Student: An isoleucine near the target's C-terminus lies in the middle of this site. The target is a MoaD/ThiS family protein from Chloroflexota, and the binder is a 63-residue minibinder.

Target sequence: MKIEVNLVAAYKLIAQKGRLTLELPEKSSVHDVIKAVVKTAPALKSHWLEKDGSPSQQLHPFLNGDDVSTLSEGLNTCLETGDSLEFIPPLSGG

Starting binder: HLLPNASDDDIRAAVKVYRDDYLVVLKNAKDPERTTKLFMRFILRQFKPNPSEELIEKFKDEL

A model of the two together, with the target as the first chain:
């Protein structure tokens, strides 16, 4: 299935790319997208993943305009072809 | 990093920082009105956990 990923602000600069189209297995989750984006853009790894490989709690994805943090499955939410994800960085402290 | 004790002006500054990002999210939204509320909640959570609906409504039109 095909998933669109939009990277904005600092993430766009770090990845040097604002949009990715990913080909993923059926029933892939938001978590699987996070891993795939890091594999495609390794410079994001230290921003998106903890030392143990789990997603950073600072990540804030929107799925088709819906805030993933408010969904019952959270990052385990399964995706469908044509879905769009946006990753929005937090405010910097300084 | 959270910004404790934020004024209305601090919130408005954050809205300006995020406006272009909000427009990217809105472009692909299935429910734009819901998206606007959720995005404002995301901005406000950076100042205070669990922002009230009243606070969301106060600022959402500034996006």
């Amino acid at each position: 299935m095909k998933i669109e990923v939009n990277l904005v602000a600092a993430y766009k600069l770090i990845a040097q790319k604002g949009r990715l189209t990913l080909e993923l297995p059926e029933k892939s989750s938001v978590h699987d997208v996070i891993k795939a984006v890091v594999k495609t853009a390794p410079a994001l790894k230290s921003h998106w993943l903890e030392k143990d490989g789990s997603p950073s709690q600072q990540l804030h994805p929107f799925l088709n305009g819906d805030d993933v943090s408010t969904l019952s499955e959270g990052l385990n939410t399964c995706l469908e072809t044509g879905d769009s994800l946006e990753f929005i960085p937090p405010l910097s402290g300084g | 990093h959270l910004l404790p004790n934020a004024s209305d002006d601090d919130i408005r500054a954050a809205v300006k920082v995020y406006r272009d990002d909000y427009l990217v999210v809105l472009k692909n939204a299935k429910d734009p009105e819901r998206t606007t509320k959720l995005f404002m909640r995301f901005i406000l959570r950076q100042f205070k956990p669990n922002p009230s609906e009243e606070l969301i409504e106060k600022f959402k039109d500034e996006l």

How do they meet?

Tutor: That isoleucine is I88. Two binder helices cover it and the target's nearby V8 and F62, reaching the N64 to D67 loop on one side and L91 on the other. All structures and outcomes here are predictions, with no measured affinities behind them. Each candidate carries replacements in the binder and is compared with the template, the best design so far.

Student: What does L3F/A29V/K30I do?

Tutor: It is predicted to impair binding. In the binder's loop, K30 forms a backbone hydrogen bond with target N64, whereas I30 makes no lasting contact. Nearby binder N28 also loses its hydrogen bonds to target S84 and E86. F3 gives up a faint touch on target L91, while V29 remains marginal. Branched side chains may distort the loop, though no single replacement can be blamed.

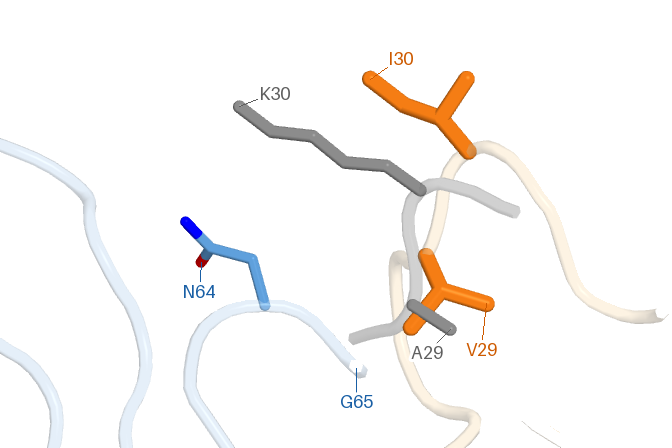
A29V and K30I near target N64 and G65, with old side chains gray, new ones orange and target residues blue. Only one of the repeated predictions is pictured each time, with dashes for its possible hydrogen bonds; some don't hold up in repeat predictions, and the text doesn't count them.

Student: And N28R/R34H/Q46W?

Tutor: Computed binding goes down sharply, and the binder cannot be placed reliably. The replacements remove N28's hydrogen-bonding amide, R34's salt bridge to target D66, and the Q46 amide that bonds to the backbone of target L91. Any of these losses could matter.

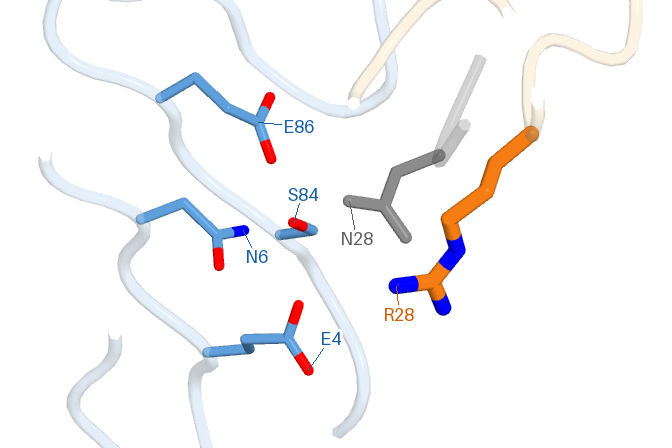
N28R laid onto the template's pose, near target E4, N6, S84 and E86.

Student: How does L3K/V24A/F42E fare?

Tutor: It is expected to reduce affinity greatly, leaving no dependable model of the complex. In the template, V24 rests against target N6 and V8, F42 covers target H60 and I88, and L3 is peripheral. Shrinking the valine and putting a charge over I88 probably weakens the nonpolar center.

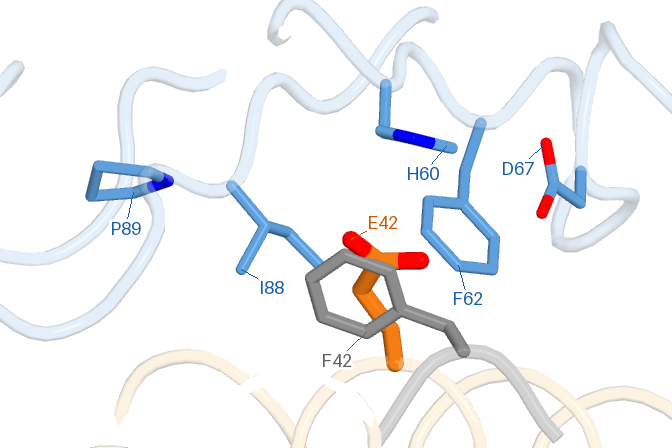
F42E near target H60, F62 and I88.

Student: What about Y18F/D21N/T35G?

Tutor: This is predicted to impair binding severely, and the pose becomes uncertain. Y18, in the first helix, lies against target I88 and L91 and hydrogen-bonds to the backbone of P89 and L91. Phenylalanine lacks its hydroxyl. Glycine removes the T35 side chain that meets target G65 and may loosen the second helix, while N21 neutralizes an aspartate beside target V8 and I88.

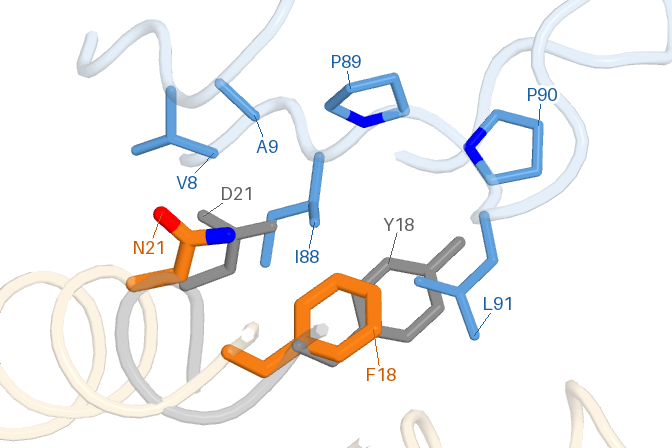
Y18F and D21N near target V8, I88, P89 and L91.

Student: What happens with Y18K/L38F/F42W?

Tutor: Computed binding goes down. Beyond the old contacts, F38 reaches target T70 and W42 reaches P89 and P90. K18 still bonds to the P89 backbone and touches L91, but loses I88 and the hydrogen bond to L91. The wider reach of the new rings may not make up for the tyrosine.

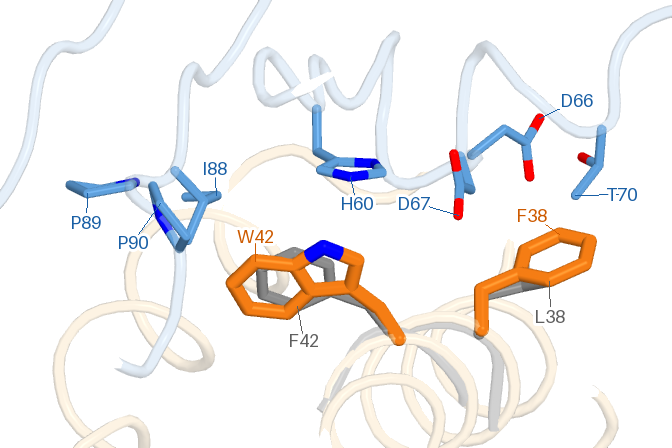
F42W and L38F near target H60, D66, D67, T70, I88, P89 and P90.

Student: And Y18L/V24D/N28S?

Tutor: A large drop in affinity is expected, with no trustworthy placement. Leucine cannot supply Y18's side-chain hydrogen bonds, D24 would put a charge by target V8, and serine may be too short to bridge target S84 and E86 as N28 does.

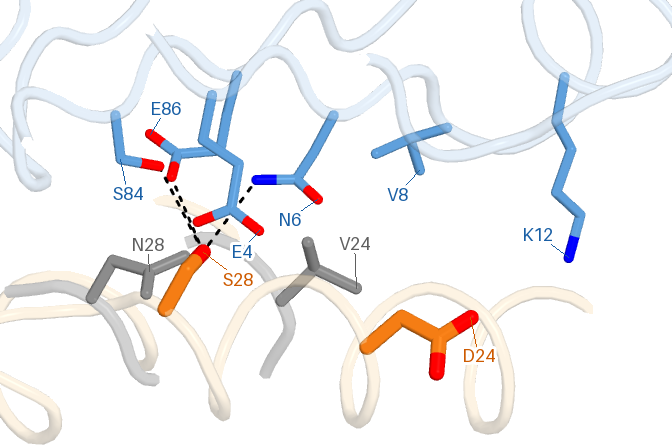
N28S and V24D near target N6, V8, S84 and E86.

Student: What comes of A14F/T35Q/F42Y?

Tutor: Computed binding falls steeply, and the arrangement is unresolved. All three side chains grow: A14 only grazes target L91, T35 sits against G65, and F42 covers H60 and I88. Crowding is plausible, particularly where the threonine meets the target's backbone.

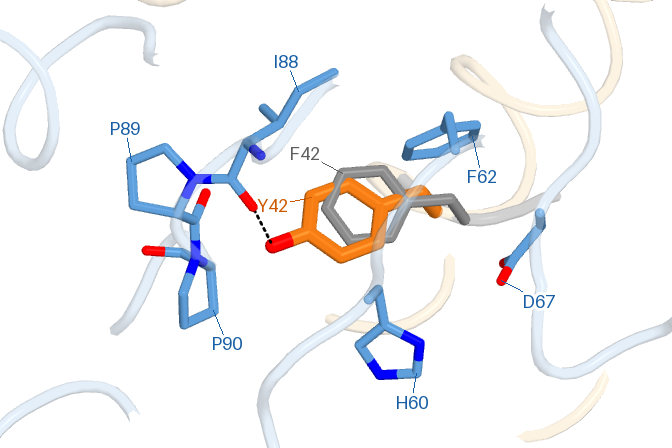
F42Y near target H60, F62 and I88.

Student: What does L38D do?

Tutor: It is predicted to improve binding and becomes the template. L38, in the second helix, leans on target D66 and D67. Aspartate stays against D67 and adds a hydrogen bond to its backbone. Binder R34 now also nestles against D66 and bonds to T70, and binder V25 reaches target G65. These gains apparently outweigh the like charge of D66 nearby.

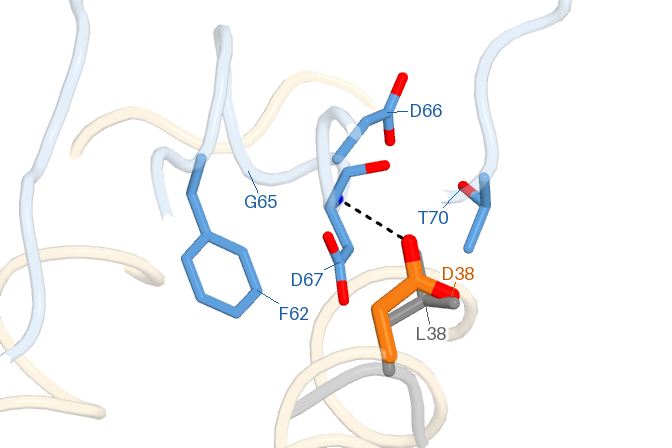
L38D near target G65, D66, D67 and T70.

Student: And K30R/R45S/F47Y?

Tutor: Computed binding goes up, so all three are carried forward. R30 keeps the backbone bond to target N64 and adds a salt bridge to D83. S45 drops a fleeting contact with target S69, and Y47 touches L91 just as phenylalanine does. The salt bridge is the likeliest explanation, but it is not tested separately.

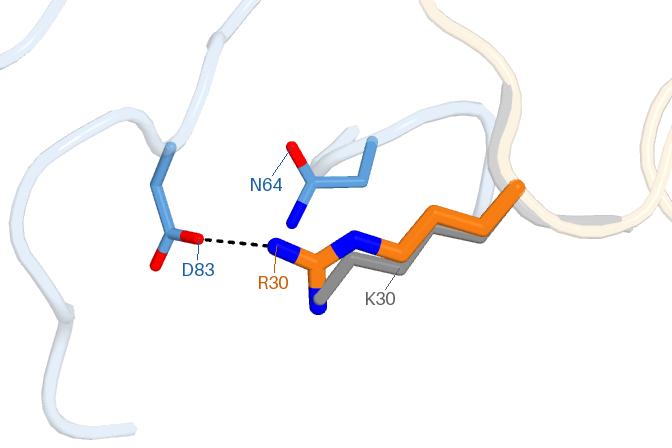
K30R near target N64 and D83.

Student: What about D9A?

Tutor: Predicted binding is essentially unchanged, and the template stays. Neither side chain at this first-helix position makes lasting contact with the target.

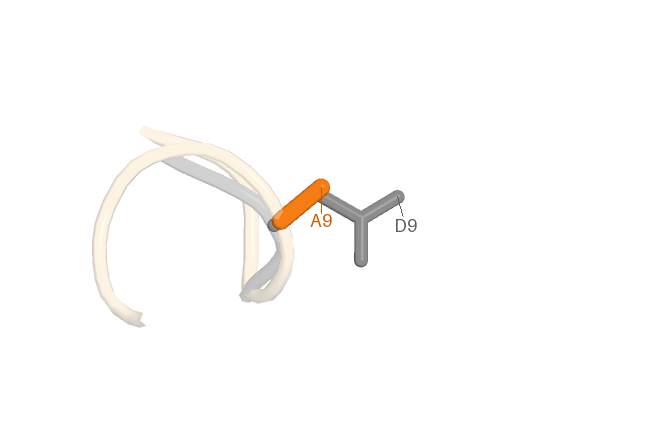
D9A, with no target residue close enough to draw.

Student: How about D9A/D21S/K27A?

Tutor: This is expected to enhance affinity and becomes the template. S21 touches target V8 and I88 as aspartate does, while positions 9 and 27 stay off the interface. Binder N28 settles against target E86, and binder F42 loses a contact with F62. Since D9A alone is neutral, D21S or K27A probably matters. Removing a charge beside nonpolar residues would make chemical sense.

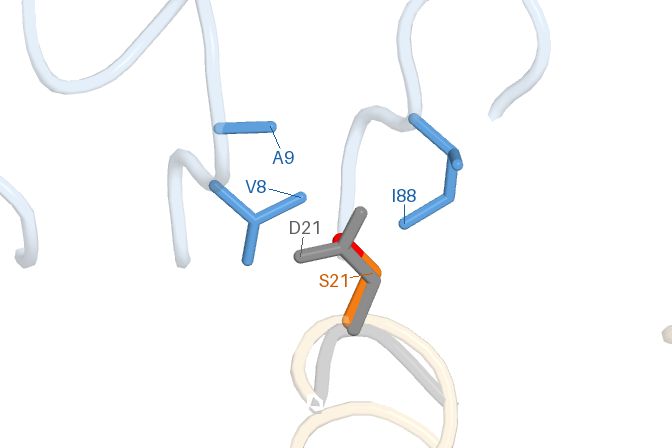
D21S near target V8, A9 and I88.

Student: What follows from Y18R/F42K/Q46K?

Tutor: It is predicted to impair binding greatly, and no reliable pose emerges. Y18, F42 and Q46 together hold the target's I88 to L91 stretch. Flexible, positively charged side chains seem a poor match for its isoleucine, prolines and leucine.

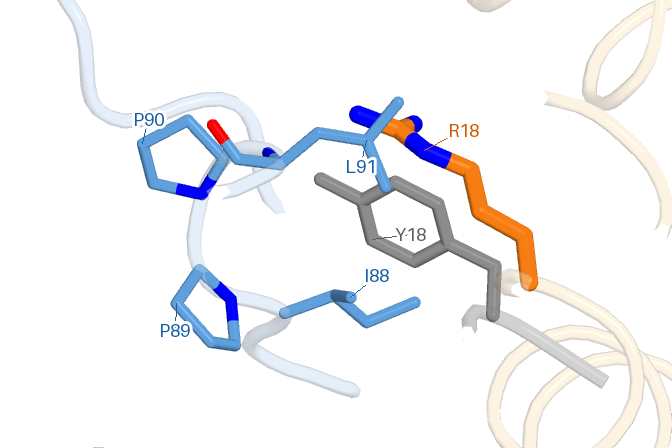
Y18R near target I88, P89, P90 and L91.

Student: And Y18I?

Tutor: Computed binding goes down. Isoleucine still touches target L91, but loses I88 and the hydrogen bonds to the P89 and L91 backbone. Binder F42 regains target F62 without rescuing the result. This single replacement suggests that tyrosine supplies reach and hydrogen bonding that a shorter, purely nonpolar side chain cannot.

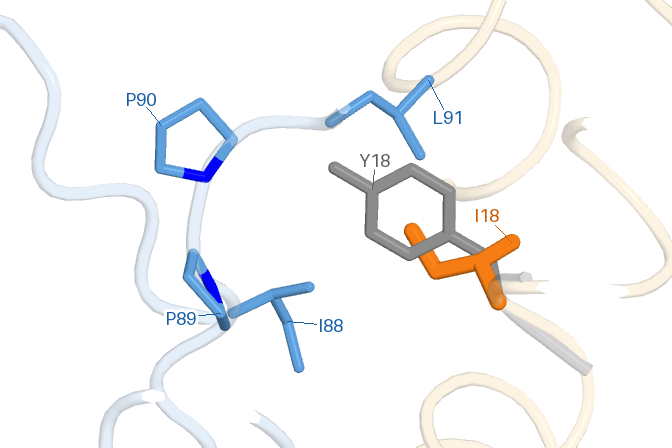
Y18I near target I88, P89, P90 and L91.

Student: What does A29G do?

Tutor: Expected affinity stays about level, so the template is kept. Glycine, like alanine, only brushes target N64 and G65. Binder N28 loses its hydrogen bond to target E86, which suggests that this bond alone is not decisive.

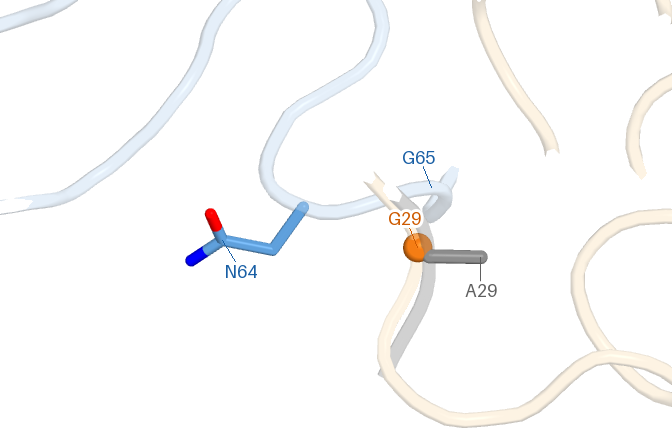
A29G near target N64 and G65.

Student: How does A29V/D38E/F39R turn out?

Tutor: It is expected to reduce affinity sharply, with the binder's position left in doubt. F39 covers target F62 and I88, so arginine would bring a charge into the nonpolar center. The longer E38 may also miss the D67 backbone that D38 bonds to, and V29 adds bulk at a marginal loop contact.

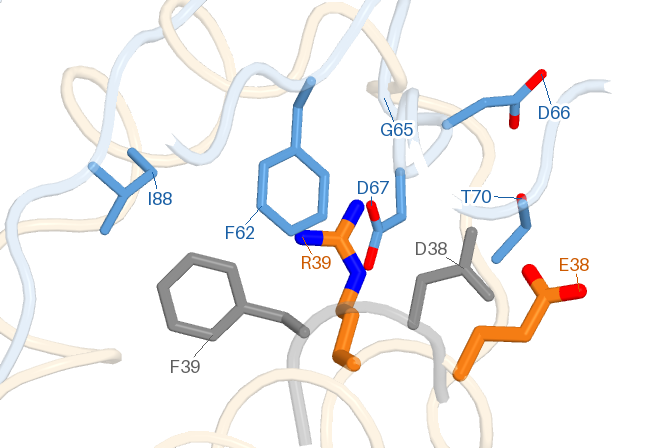
D38E and F39R laid onto the template's pose, near target F62, D66, D67 and I88.

Student: And A14M/N28H/R30L?

Tutor: Computed binding drops a long way. None of the new residues holds a steady contact, so N28's bonds to target S84 and E86 disappear, along with R30's links to N64 and D83. Binder L3, S21 and V24 also lose target L91, V8 and N6, respectively, suggesting that the whole binder shifts.

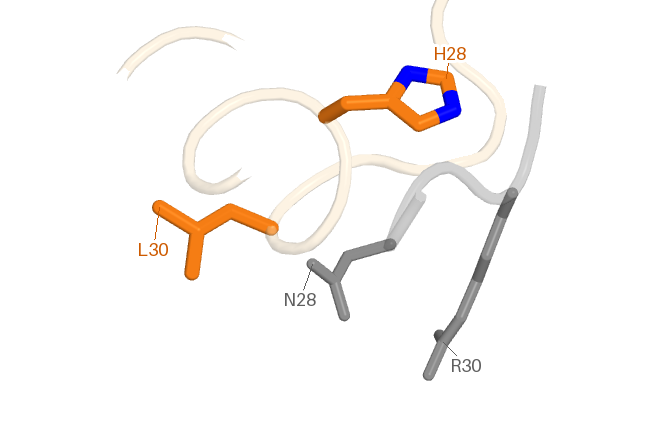
N28H and R30L, with the template laid onto the new pose and no target residue close enough to draw.

Student: What about S21W?

Tutor: It is predicted to impair binding. Tryptophan keeps target V8 and reaches A9 but loses I88, while binder F42 regains target F62. The ring is probably too large for the space that serine occupies.

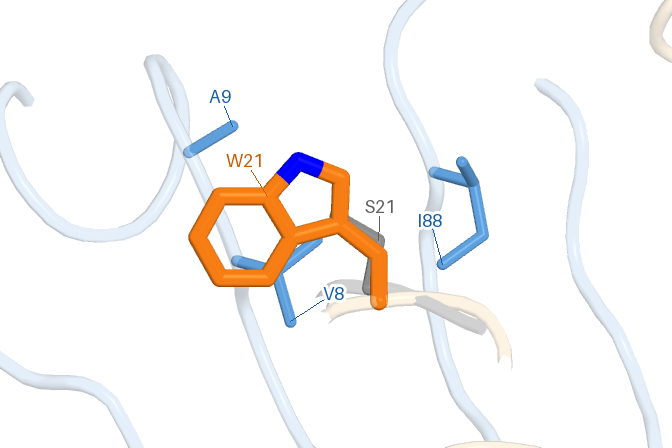
S21W near target V8, A9 and I88.

Student: Which design is best overall?

Tutor: The one carrying D9A/D21S/K27A/K30R/L38D/R45S/F47Y. Its computed binding is far better than the start's, and its interface is modelled with confidence.

Final binder: HLLPNASDADIRAAVKVYRDSYLVVLANARDPERTTKDFMRFILSQYKPNPSEELIEKFKDEL

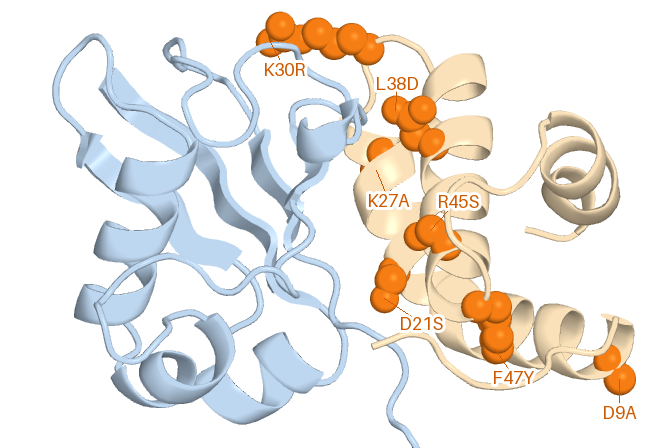
The final complex, with the target pale blue, the binder pale orange and side chains that differ from the start as orange spheres.

Student: So what does this target want from a binder?

Tutor: The predictions favor a nonpolar center, with binder V24, V25, F39 and F42 covering target V8, F62 and I88, and a small, uncharged residue at 21. They favor tyrosine at 18, with Q46, to hydrogen-bond to the target's backbone around P89 and L91. The rim suits polar partners: N28 for target S84 and E86, R30 for N64 and D83, R34 for D66 and T70, T35 for G65, and D38 for the D67 backbone.

They disfavor replacing Y18 and putting a bulky ring at 21. Charges in the center and loss of the rim's polar side chains also look harmful, although that evidence comes from combined replacements.